Editing a nanobody against a Planifilum HSP20 family protein

A lone tyrosine is the only aromatic residue at this site, a patch of strands and loops that mixes leucines with arginines and acidic residues. The site belongs to an HSP20 family protein from Planifilum, and the sequence may cover just one domain.

Target: MESGFPWRKWVQLADRFLGEDFWSDLEKEVPDSVPKVDVYHTRSEVIVLVDLPGMEDLSRLQLRTDGQHLMIKGNIPSRYDRLDVSVAERPKGEFHRSIPLGAWVTRHQARARYRRGVLEVRLPKVSAPKTAPIRVREG

Starting nanobody: EVQLVESGGGLVQAGGSLRLSCVASGIDLRLYTMAWYRQPPGNERDWVATIFAASIDYADSVKGRFTVSRDNAKNTLYLQMNSLEPEDTATYYCWDRWDKIWGQGTLVTVSS

Co-folded model of the target and the binder:
């Protein structure tokens, strides 16, 4: 019995049922391409660099970790929404990324700084599956 | 030349409330991970809360009772402390986690 799955019909139905709203939601959320990130490792920390040029207001920027991922949620504002545009390559709008860290980290000693268009997040490494004590040893 | 100046400490009865302030100069508080710590008499400094952008995290011992906020126009970090207990008695410090700069501290005493 070889009945092929009607992919073209399913795609057409998805467009009609999920069409405008579905694709619109996906366009507003482009997690894999925006913002661009690098992840670096030292012996003691994971360092995440996030390209967020021109952020004037960080009040909507949220950072969270589940111990193995850094979740970043925010909004890149559009300055000239009502103007005609002929080339539009810069990212705009809501973003939501989950960034695998490649190591277990602790959230309570994480630190972040935004400067010159780059968000830098440093997350201390810990051993899995043991939860490290959440105490600051610096005076 | 980062400077952090805490204020708002004092004597309060158990069950009462206080709001602490930390005025910063030399940095924009919006751009850095900031924290509140406290040092009970004769003990080490204990973490209370951390804030960066819209992300706030609290120690389990203060969740639901303490709230961190900030006023960006005044470059000031706040700690609202409610339902205070004698165990909350400590010197409270504002901490710039990135630059590792402490404020001078403000004493909170909670009497029974």
């Amino acid at each position: 019995m070889e009945s092929g799955f009607p992919w073209r019909k399913w795609v057409q139905l998805a467009d009609r049922f999920l069409g405008e709203d579905f694709w619109s939601d996906l366009e507003k959320e482009v997690p894999d391409s925006v913002p661009k990130v690098d992840v670096y490792h030292t012996r003691s920390e994971v360092i995440v660099l996030v390209d967020l040029p021109g952020m004037e207001d960080l009040s909507r920027l949220q950072l969270r970790t589940d111990g193995q991922h850094l979740m970043i949620k925010g909004n890149i504002p559009s300055r000239y929404d009502r103007l005609d545009v002929s080339v539009a390559e810069r990212p705009k709008g809501e973003f939501h990324r989950s960034i695998p860290l490649g190591a277990w980290v602790t959230r309570h000693q994480a630190r972040a700084r935004y400067r010159r268009g780059v968000l830098e997040v440093r997350l201390p490494k810990v051993s899995a599956p043991k939860t490290a004590p959440i105490r600051v040893r610096e005076g | 030349e980062v400077q952090l100046v805490e204020s708002g400490g004092g004597l309060v009865q158990a069950g009462g409330s206080l709001r602490l302030s930390c005025v910063a100069s030399g940095i924009d508080l919006r751009l850095y991970t900031m924290a509140w710590y406290r040092q009970p008499p004769g003990n080490e400094r204990d973490w209370v809360a951390t804030i960066f952008a819209a992300s706030i995290d609290y120690a389990d011992s203060v969740k639901g009772r303490f709230t961190v906020s900030r006023d960006n126009a005044k470059n000031t970090l706040y700690l609202q402390m409610n339902s205070l207990e004698p165990e909350d008695t400590a010197t409270y410090y504002c901490w710039d986690r990135w630059d590792k700069i402490w404020g001078q501290g403000t004493l909170v005493t909670v009497s029974s």

The structures and changes in binding described here are all computed, not measured. Residues are numbered sequentially along each chain, without an antibody numbering scheme. Every edit is to the binder, and each variant is built on and compared with the running best, initially the starting nanobody. Edits carry forward only where stated.

1. What happens on changing alanine 53 to proline and aspartate 57 to glutamate? Prediction: binding diminishes sharply. Ala53, in CDR2, rests against target Leu58 and Leu61, while binder Asp57 only grazes target Arg107. The variant has no reliable docked structure. Proline may distort the loop, though the two edits cannot be separated.

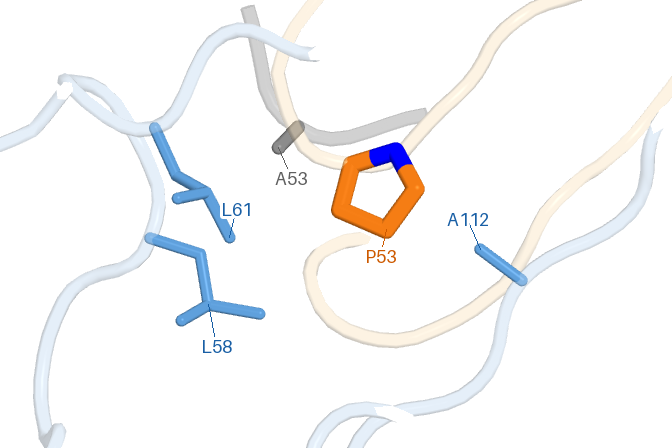
Alanine 53 to proline, overlaid on the earlier pose near Leu58, Leu61 and Ala112, with the old side chain gray, the new one orange and target residues blue. In every panel, a dashed line is a polar contact in that particular model; some don't hold up in repeat predictions, and the text doesn't count them.

2. How about arginine 30 to leucine with alanine 53 to serine? Prediction: a large loss of binding, with no dependable pose. Leucine cannot make the side-chain hydrogen bond from CDR1's Arg30 to the target's Glu56 backbone. Serine puts a hydroxyl beside two target leucines, a plausible cost, but either edit could be responsible.

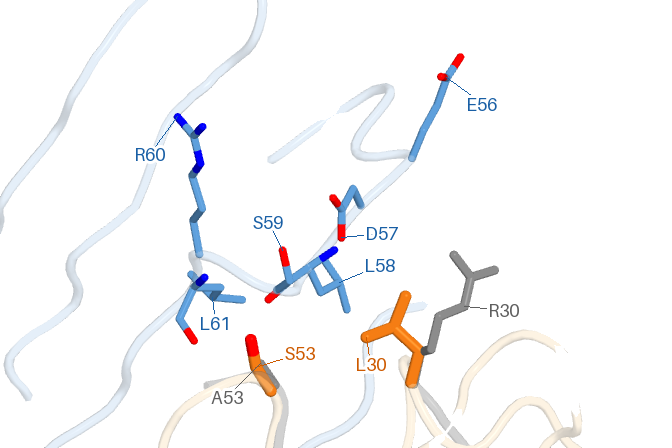
Alanine 53 to serine and arginine 30 to leucine, overlaid on the earlier pose beside target residues Glu56 to Leu61.

3. What does alanine 54 to arginine do in CDR2? Prediction: it diminishes binding. The backbone hydrogen bond to target Leu61 survives, and the longer side chain adds packing on target Ser59 and Arg60. Bringing two positive charges together may cost more than that packing repays.

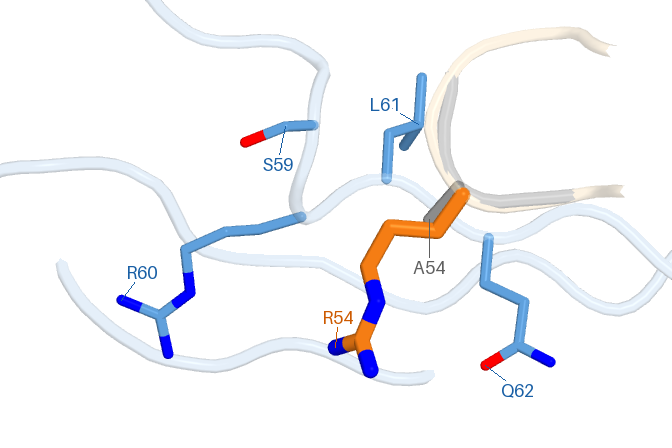
Alanine 54 to arginine, beside target Ser59, Arg60 and Leu61.

4. And tyrosine 32 to tryptophan, in CDR1? Prediction: binding falls steeply. Tyr32 lies against target Arg113, but with tryptophan the complex cannot be placed with confidence. Both rings can pair with arginine, so the likelier difficulty is tryptophan's size or shape.

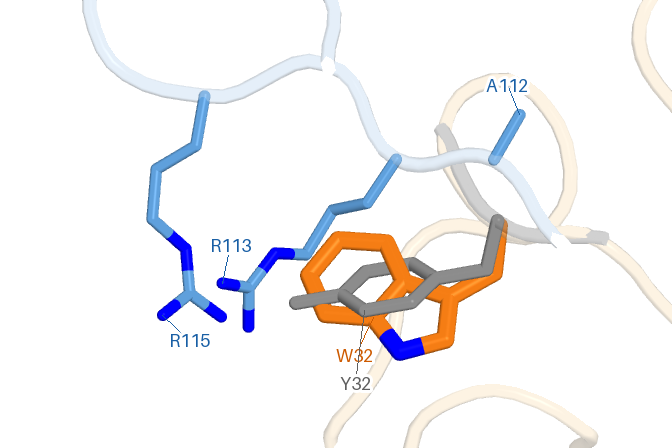
Tyrosine 32 to tryptophan, near target Ala112, Arg113 and Arg115.

5. What follows from phenylalanine 52 to tyrosine plus lysine 100 to aspartate? Prediction: greatly diminished binding and an uncertain pose. Phe52, in CDR2, nestles among target Leu61, Leu63, Ala112 and Leu119, where a hydroxyl would probably lack a partner. Lys100, in CDR3, has no consistent target contact, although its charge reversal may also contribute.

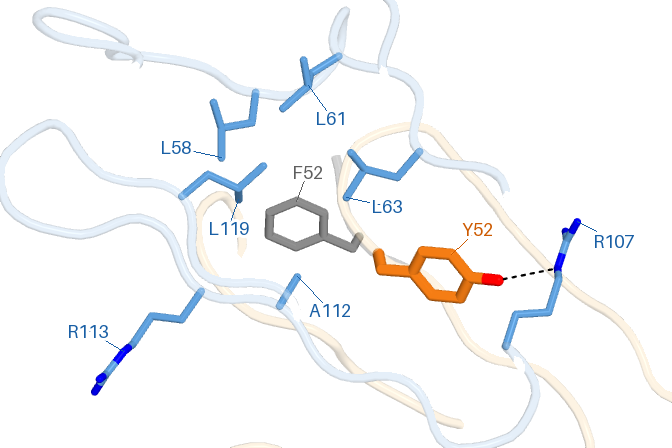
Phenylalanine 52 to tyrosine, among target Leu61, Leu63, Ala112 and Leu119.

6. Suppose we change threonine 33 to aspartate and arginine 97 to leucine? Prediction: binding drops heavily, and no credible pose emerges. Thr33, in CDR1, packs on target Arg111 and hydrogen-bonds to the Ala112 backbone through both its side chain and main chain. Arg97, in CDR3, bonds to the target's Ala110 backbone. Neither replacement side chain normally donates a hydrogen bond, which may explain the loss.

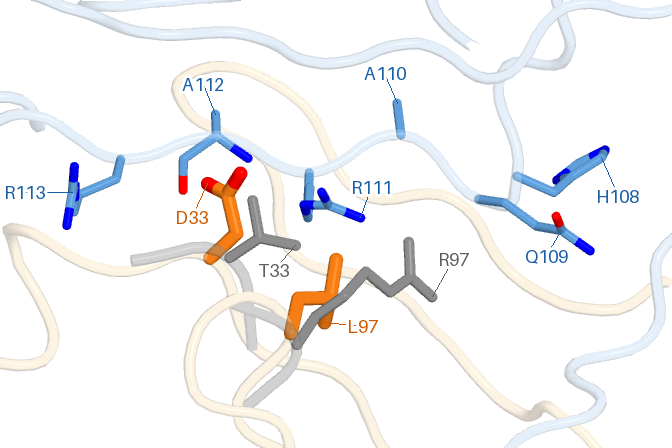
Threonine 33 to aspartate and arginine 97 to leucine, overlaid on the earlier pose along target Gln109 to Ala112.

7. What of arginine 30 to glycine together with lysine 100 to arginine? Prediction: a large boost to binding, making this the running best. Gly30 gives up the bond to target Glu56 and just brushes Leu58, while Arg100 finds no steady partner. Binder Phe52 gains packing on target Leu58. Glycine may let the loops settle more closely, but neither edit is tested alone.

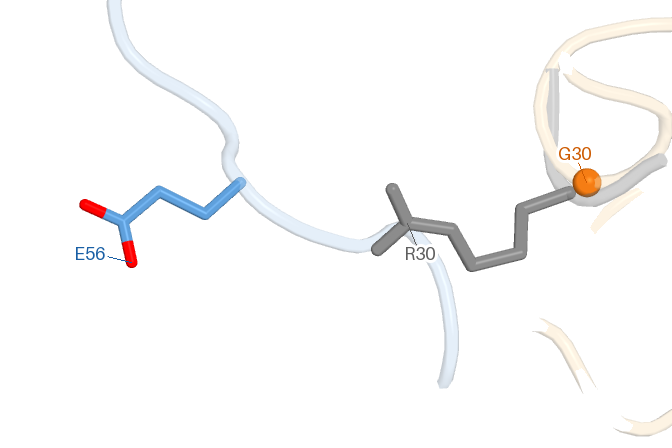
Arginine 30 to glycine, near target Glu56.

8. Does tyrosine 32 to glutamate make a difference? Prediction: binding is essentially unchanged, so tyrosine stays. Glutamate packs on target Arg113 just as the ring does. Opposite charge may compensate for lost aromatic surface, suggesting that this position accepts different chemistries more readily than extra bulk.

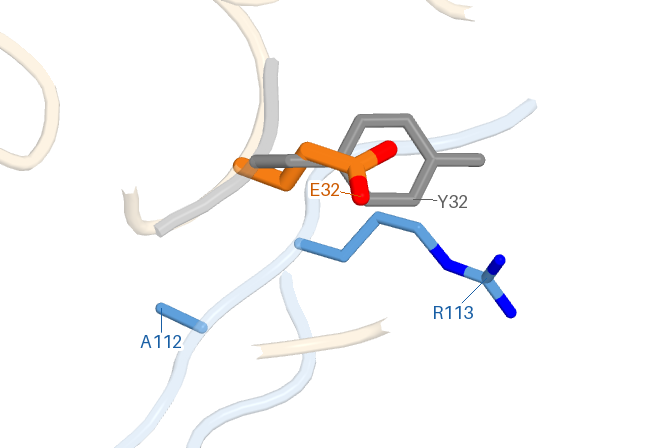
Tyrosine 32 to glutamate, beside target Ala112 and Arg113.

9. Where does arginine 97 to glutamine lead? Prediction: it boosts binding and gives the new running best. Glutamine keeps the packing on target Gln109 and the bond to the Ala110 backbone, but no longer touches Arg111. Binder Trp98 gains a backbone hydrogen bond to that arginine. A neutral donor may suit this positively charged neighborhood.

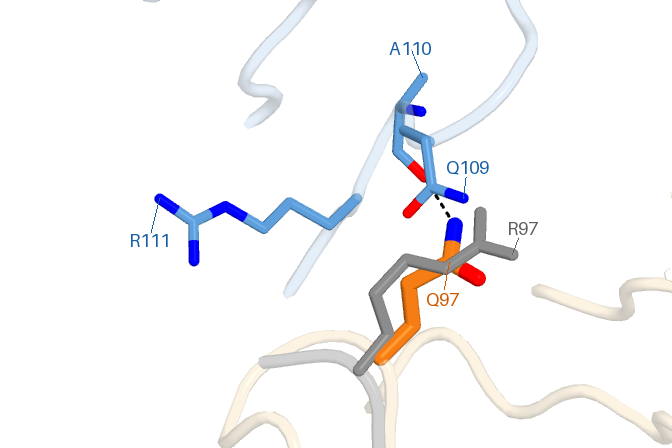
Arginine 97 to glutamine, beside target Gln109, Ala110 and Arg111.

10. What if phenylalanine 52 to tyrosine comes with arginine 100 to phenylalanine? Prediction: binding diminishes greatly, without a trustworthy pose. The variant removes a like charge near target Arg111, but again adds a hydroxyl among the target's leucines. Two such losses cast suspicion on Tyr52, though both variants also alter position 100.

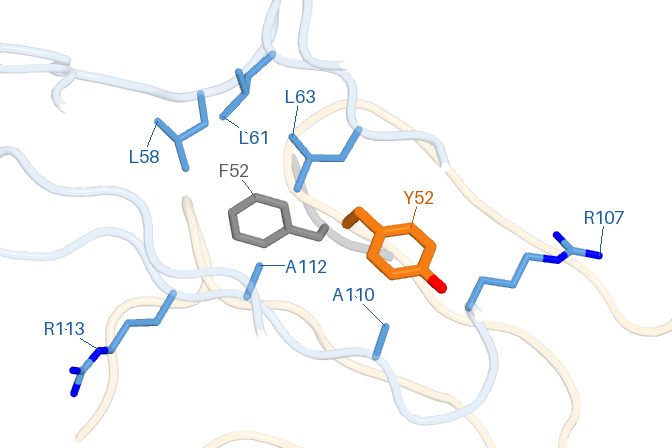
Phenylalanine 52 to tyrosine, overlaid on the earlier pose among target Leu58, Leu63 and Ala112.

11. How does serine 55 to leucine fare in CDR2? Prediction: far weaker binding. Serine hydrogen-bonds to the backbone of target Leu63, whereas leucine only skims Leu61 and Leu63. Despite these greasy neighbors, the position appears to need a polar group that can meet the main chain.

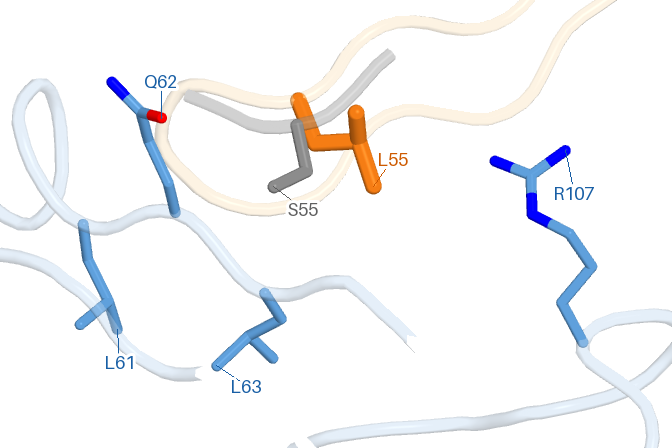
Serine 55 to leucine, near target Leu61, Gln62 and Leu63.

12. Next, glycine 30 to valine and threonine 33 to phenylalanine? Prediction: together they diminish binding severely. Val30 makes only glancing contact with target Leu58 and Ser59. Phe33 spreads over target Ala110 to Ala112, keeping the main-chain bond but losing threonine's additional one. Binder Phe52 loses Leu58 and Trp98 loses its bond to Arg111, suggesting that added bulk shifts the interface.

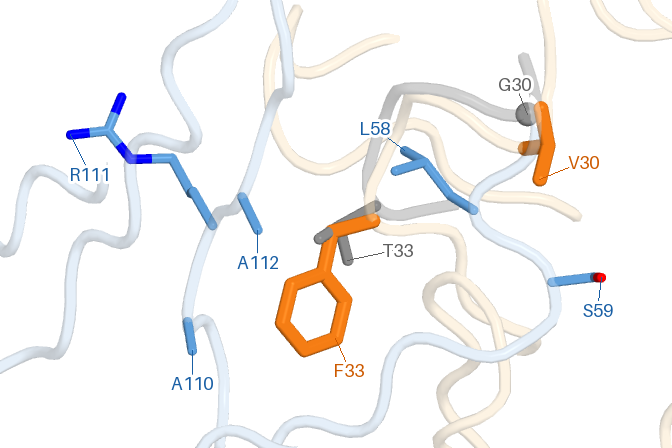
Threonine 33 to phenylalanine and glycine 30 to valine, near target Leu58, Ser59 and Ala110 to Ala112.

13. What comes of leucine 31 to phenylalanine with serine 55 to asparagine? Prediction: binding gets a boost, and both edits enter the running best. In CDR1, Phe31 retains leucine's contacts with target Leu58 and Tyr114, including the backbone bond to the latter, and also reaches Glu56 and Asp57. Asn55 preserves the bond to target Leu63 while adding packing on Gln62 and Leu63. Either extension could account for the gain.

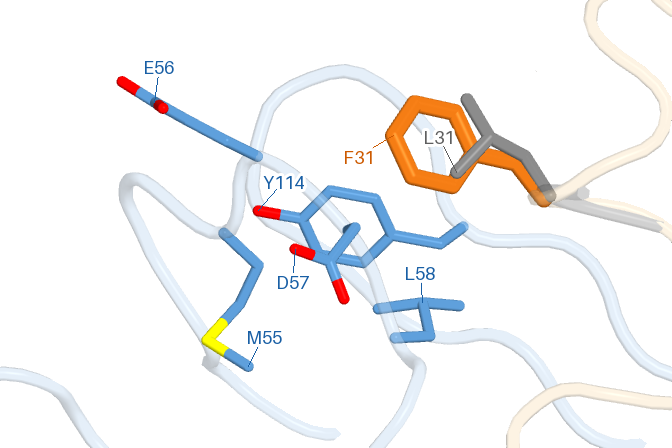
Leucine 31 to phenylalanine, beside target Glu56, Asp57, Leu58 and Tyr114.

14. And threonine 33 to phenylalanine paired with tryptophan 98 to glutamate? Prediction: a major loss of binding, leaving the pose unresolved. Trp98, in CDR3, spans target Arg111, Ala112, Arg113, Glu120 and Arg122. Glutamate could complement the arginines but offers much less surface. Phe33 also removes threonine's hydroxyl, so the cause remains ambiguous.

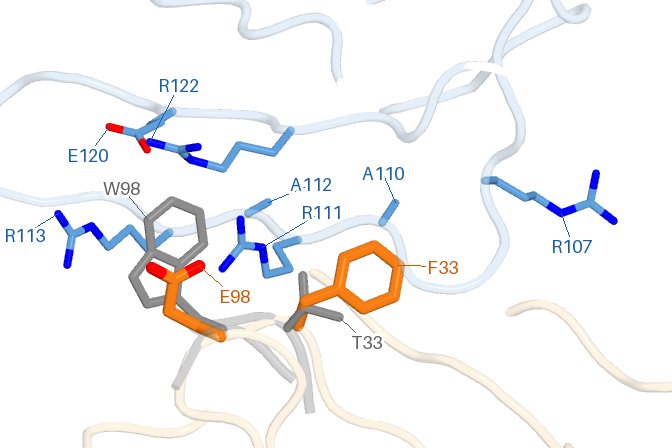
Tryptophan 98 to glutamate and threonine 33 to phenylalanine, near target Arg111, Arg113, Glu120 and Arg122.

15. What about glycine 30 to arginine and phenylalanine 52 to proline? Prediction: binding diminishes. Arg30 packs on target Asp57 and makes a backbone bond with Leu58, while binder Arg70 and Asn72 also engage that aspartate. However, Pro52 has no lasting target contact, and binder Phe31 loses Leu58. The new polar contacts apparently cannot replace the hydrophobic packing.

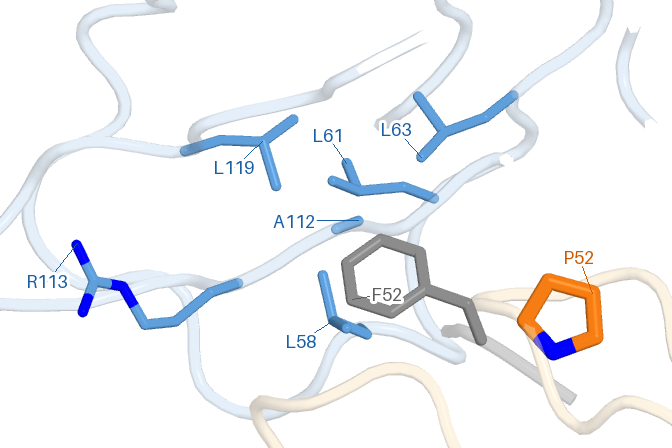
Phenylalanine 52 to proline, near target Leu58, Leu63, Ala112 and Leu119.

16. How do glycine 30 to alanine and phenylalanine 52 to leucine compare? Prediction: this pair diminishes binding. Ala30 touches target Asp57 and forms a backbone bond with Leu58. Leu52 keeps target Leu63 and Ala112 and adds Arg111, but misses Leu58 and Leu119. Despite gains at neighboring binder residues, the smaller side chain may underfill the patch, or losing glycine may matter.

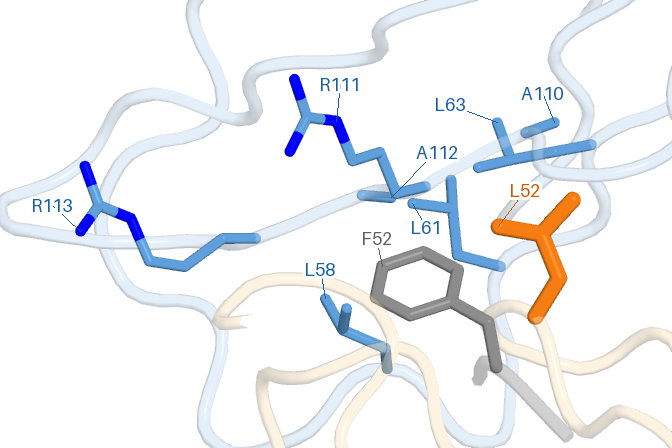
Phenylalanine 52 to leucine, among target Leu58, Leu63, Arg111 and Ala112.

17. What does glutamine 97 to arginine do now? Prediction: little change in binding, so glutamine stays. Arginine regains packing on target Arg111, and both residues bond to the Ala110 backbone. The contacts do not explain why glutamine's earlier advantage disappears, so that preference may be modest or depend on the other edits.

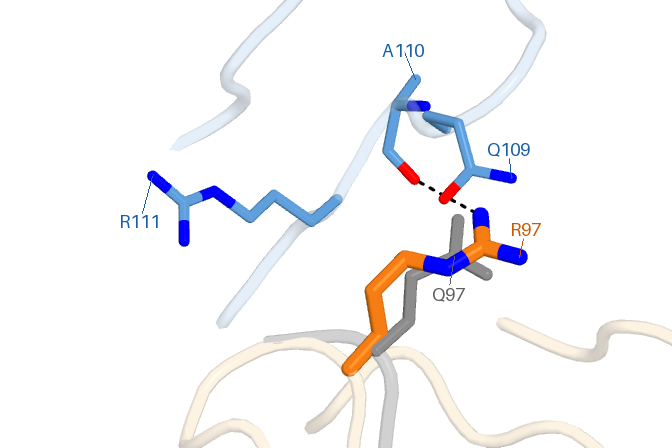
Glutamine 97 to arginine, beside target Gln109, Ala110 and Arg111.

The best design overall is variant 13, carrying Gly30, Phe31, Asn55, Gln97 and Arg100. Its interface is modelled with confidence, and it is predicted to bind far better than the starting nanobody.

Final nanobody: EVQLVESGGGLVQAGGSLRLSCVASGIDLGFYTMAWYRQPPGNERDWVATIFAANIDYADSVKGRFTVSRDNAKNTLYLQMNSLEPEDTATYYCWDQWDRIWGQGTLVTVSS

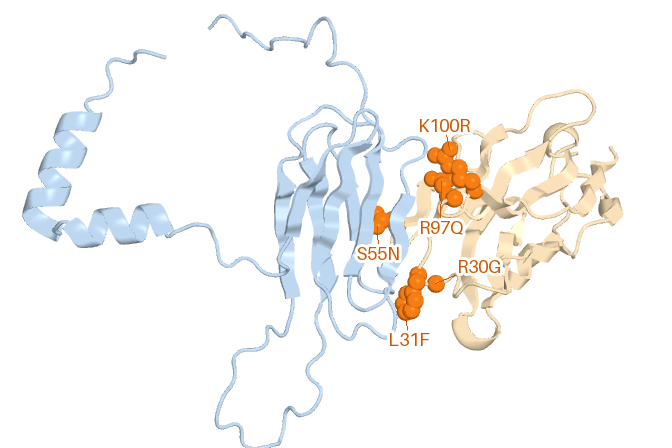
The final complex, with the target pale blue, the binder pale orange and side chains that differ from the start as orange spheres.

What does this target want from a binder? The predictions favor broad hydrophobic side chains at three places: Phe52 against target Leu58, Leu63, Ala112 and Leu119; Phe31 against Leu58 and Tyr114; and Trp98 across the arginine-rich strands. They also favor polar side chains that meet the target's backbone: Thr33 at Ala112, asparagine or serine 55 at Leu63, and glutamine or arginine 97 at Ala110. Small residues at binder positions 30, 53 and 54 accompany the best results, and position 32 accepts tyrosine or glutamate.

The clearest edits to avoid, on these predictions, are tryptophan at 32, arginine at 54 and leucine at 55. Replacing Thr33, Phe52, Ala53 or Trp98 also looks unfavorable, although that evidence comes only from paired edits.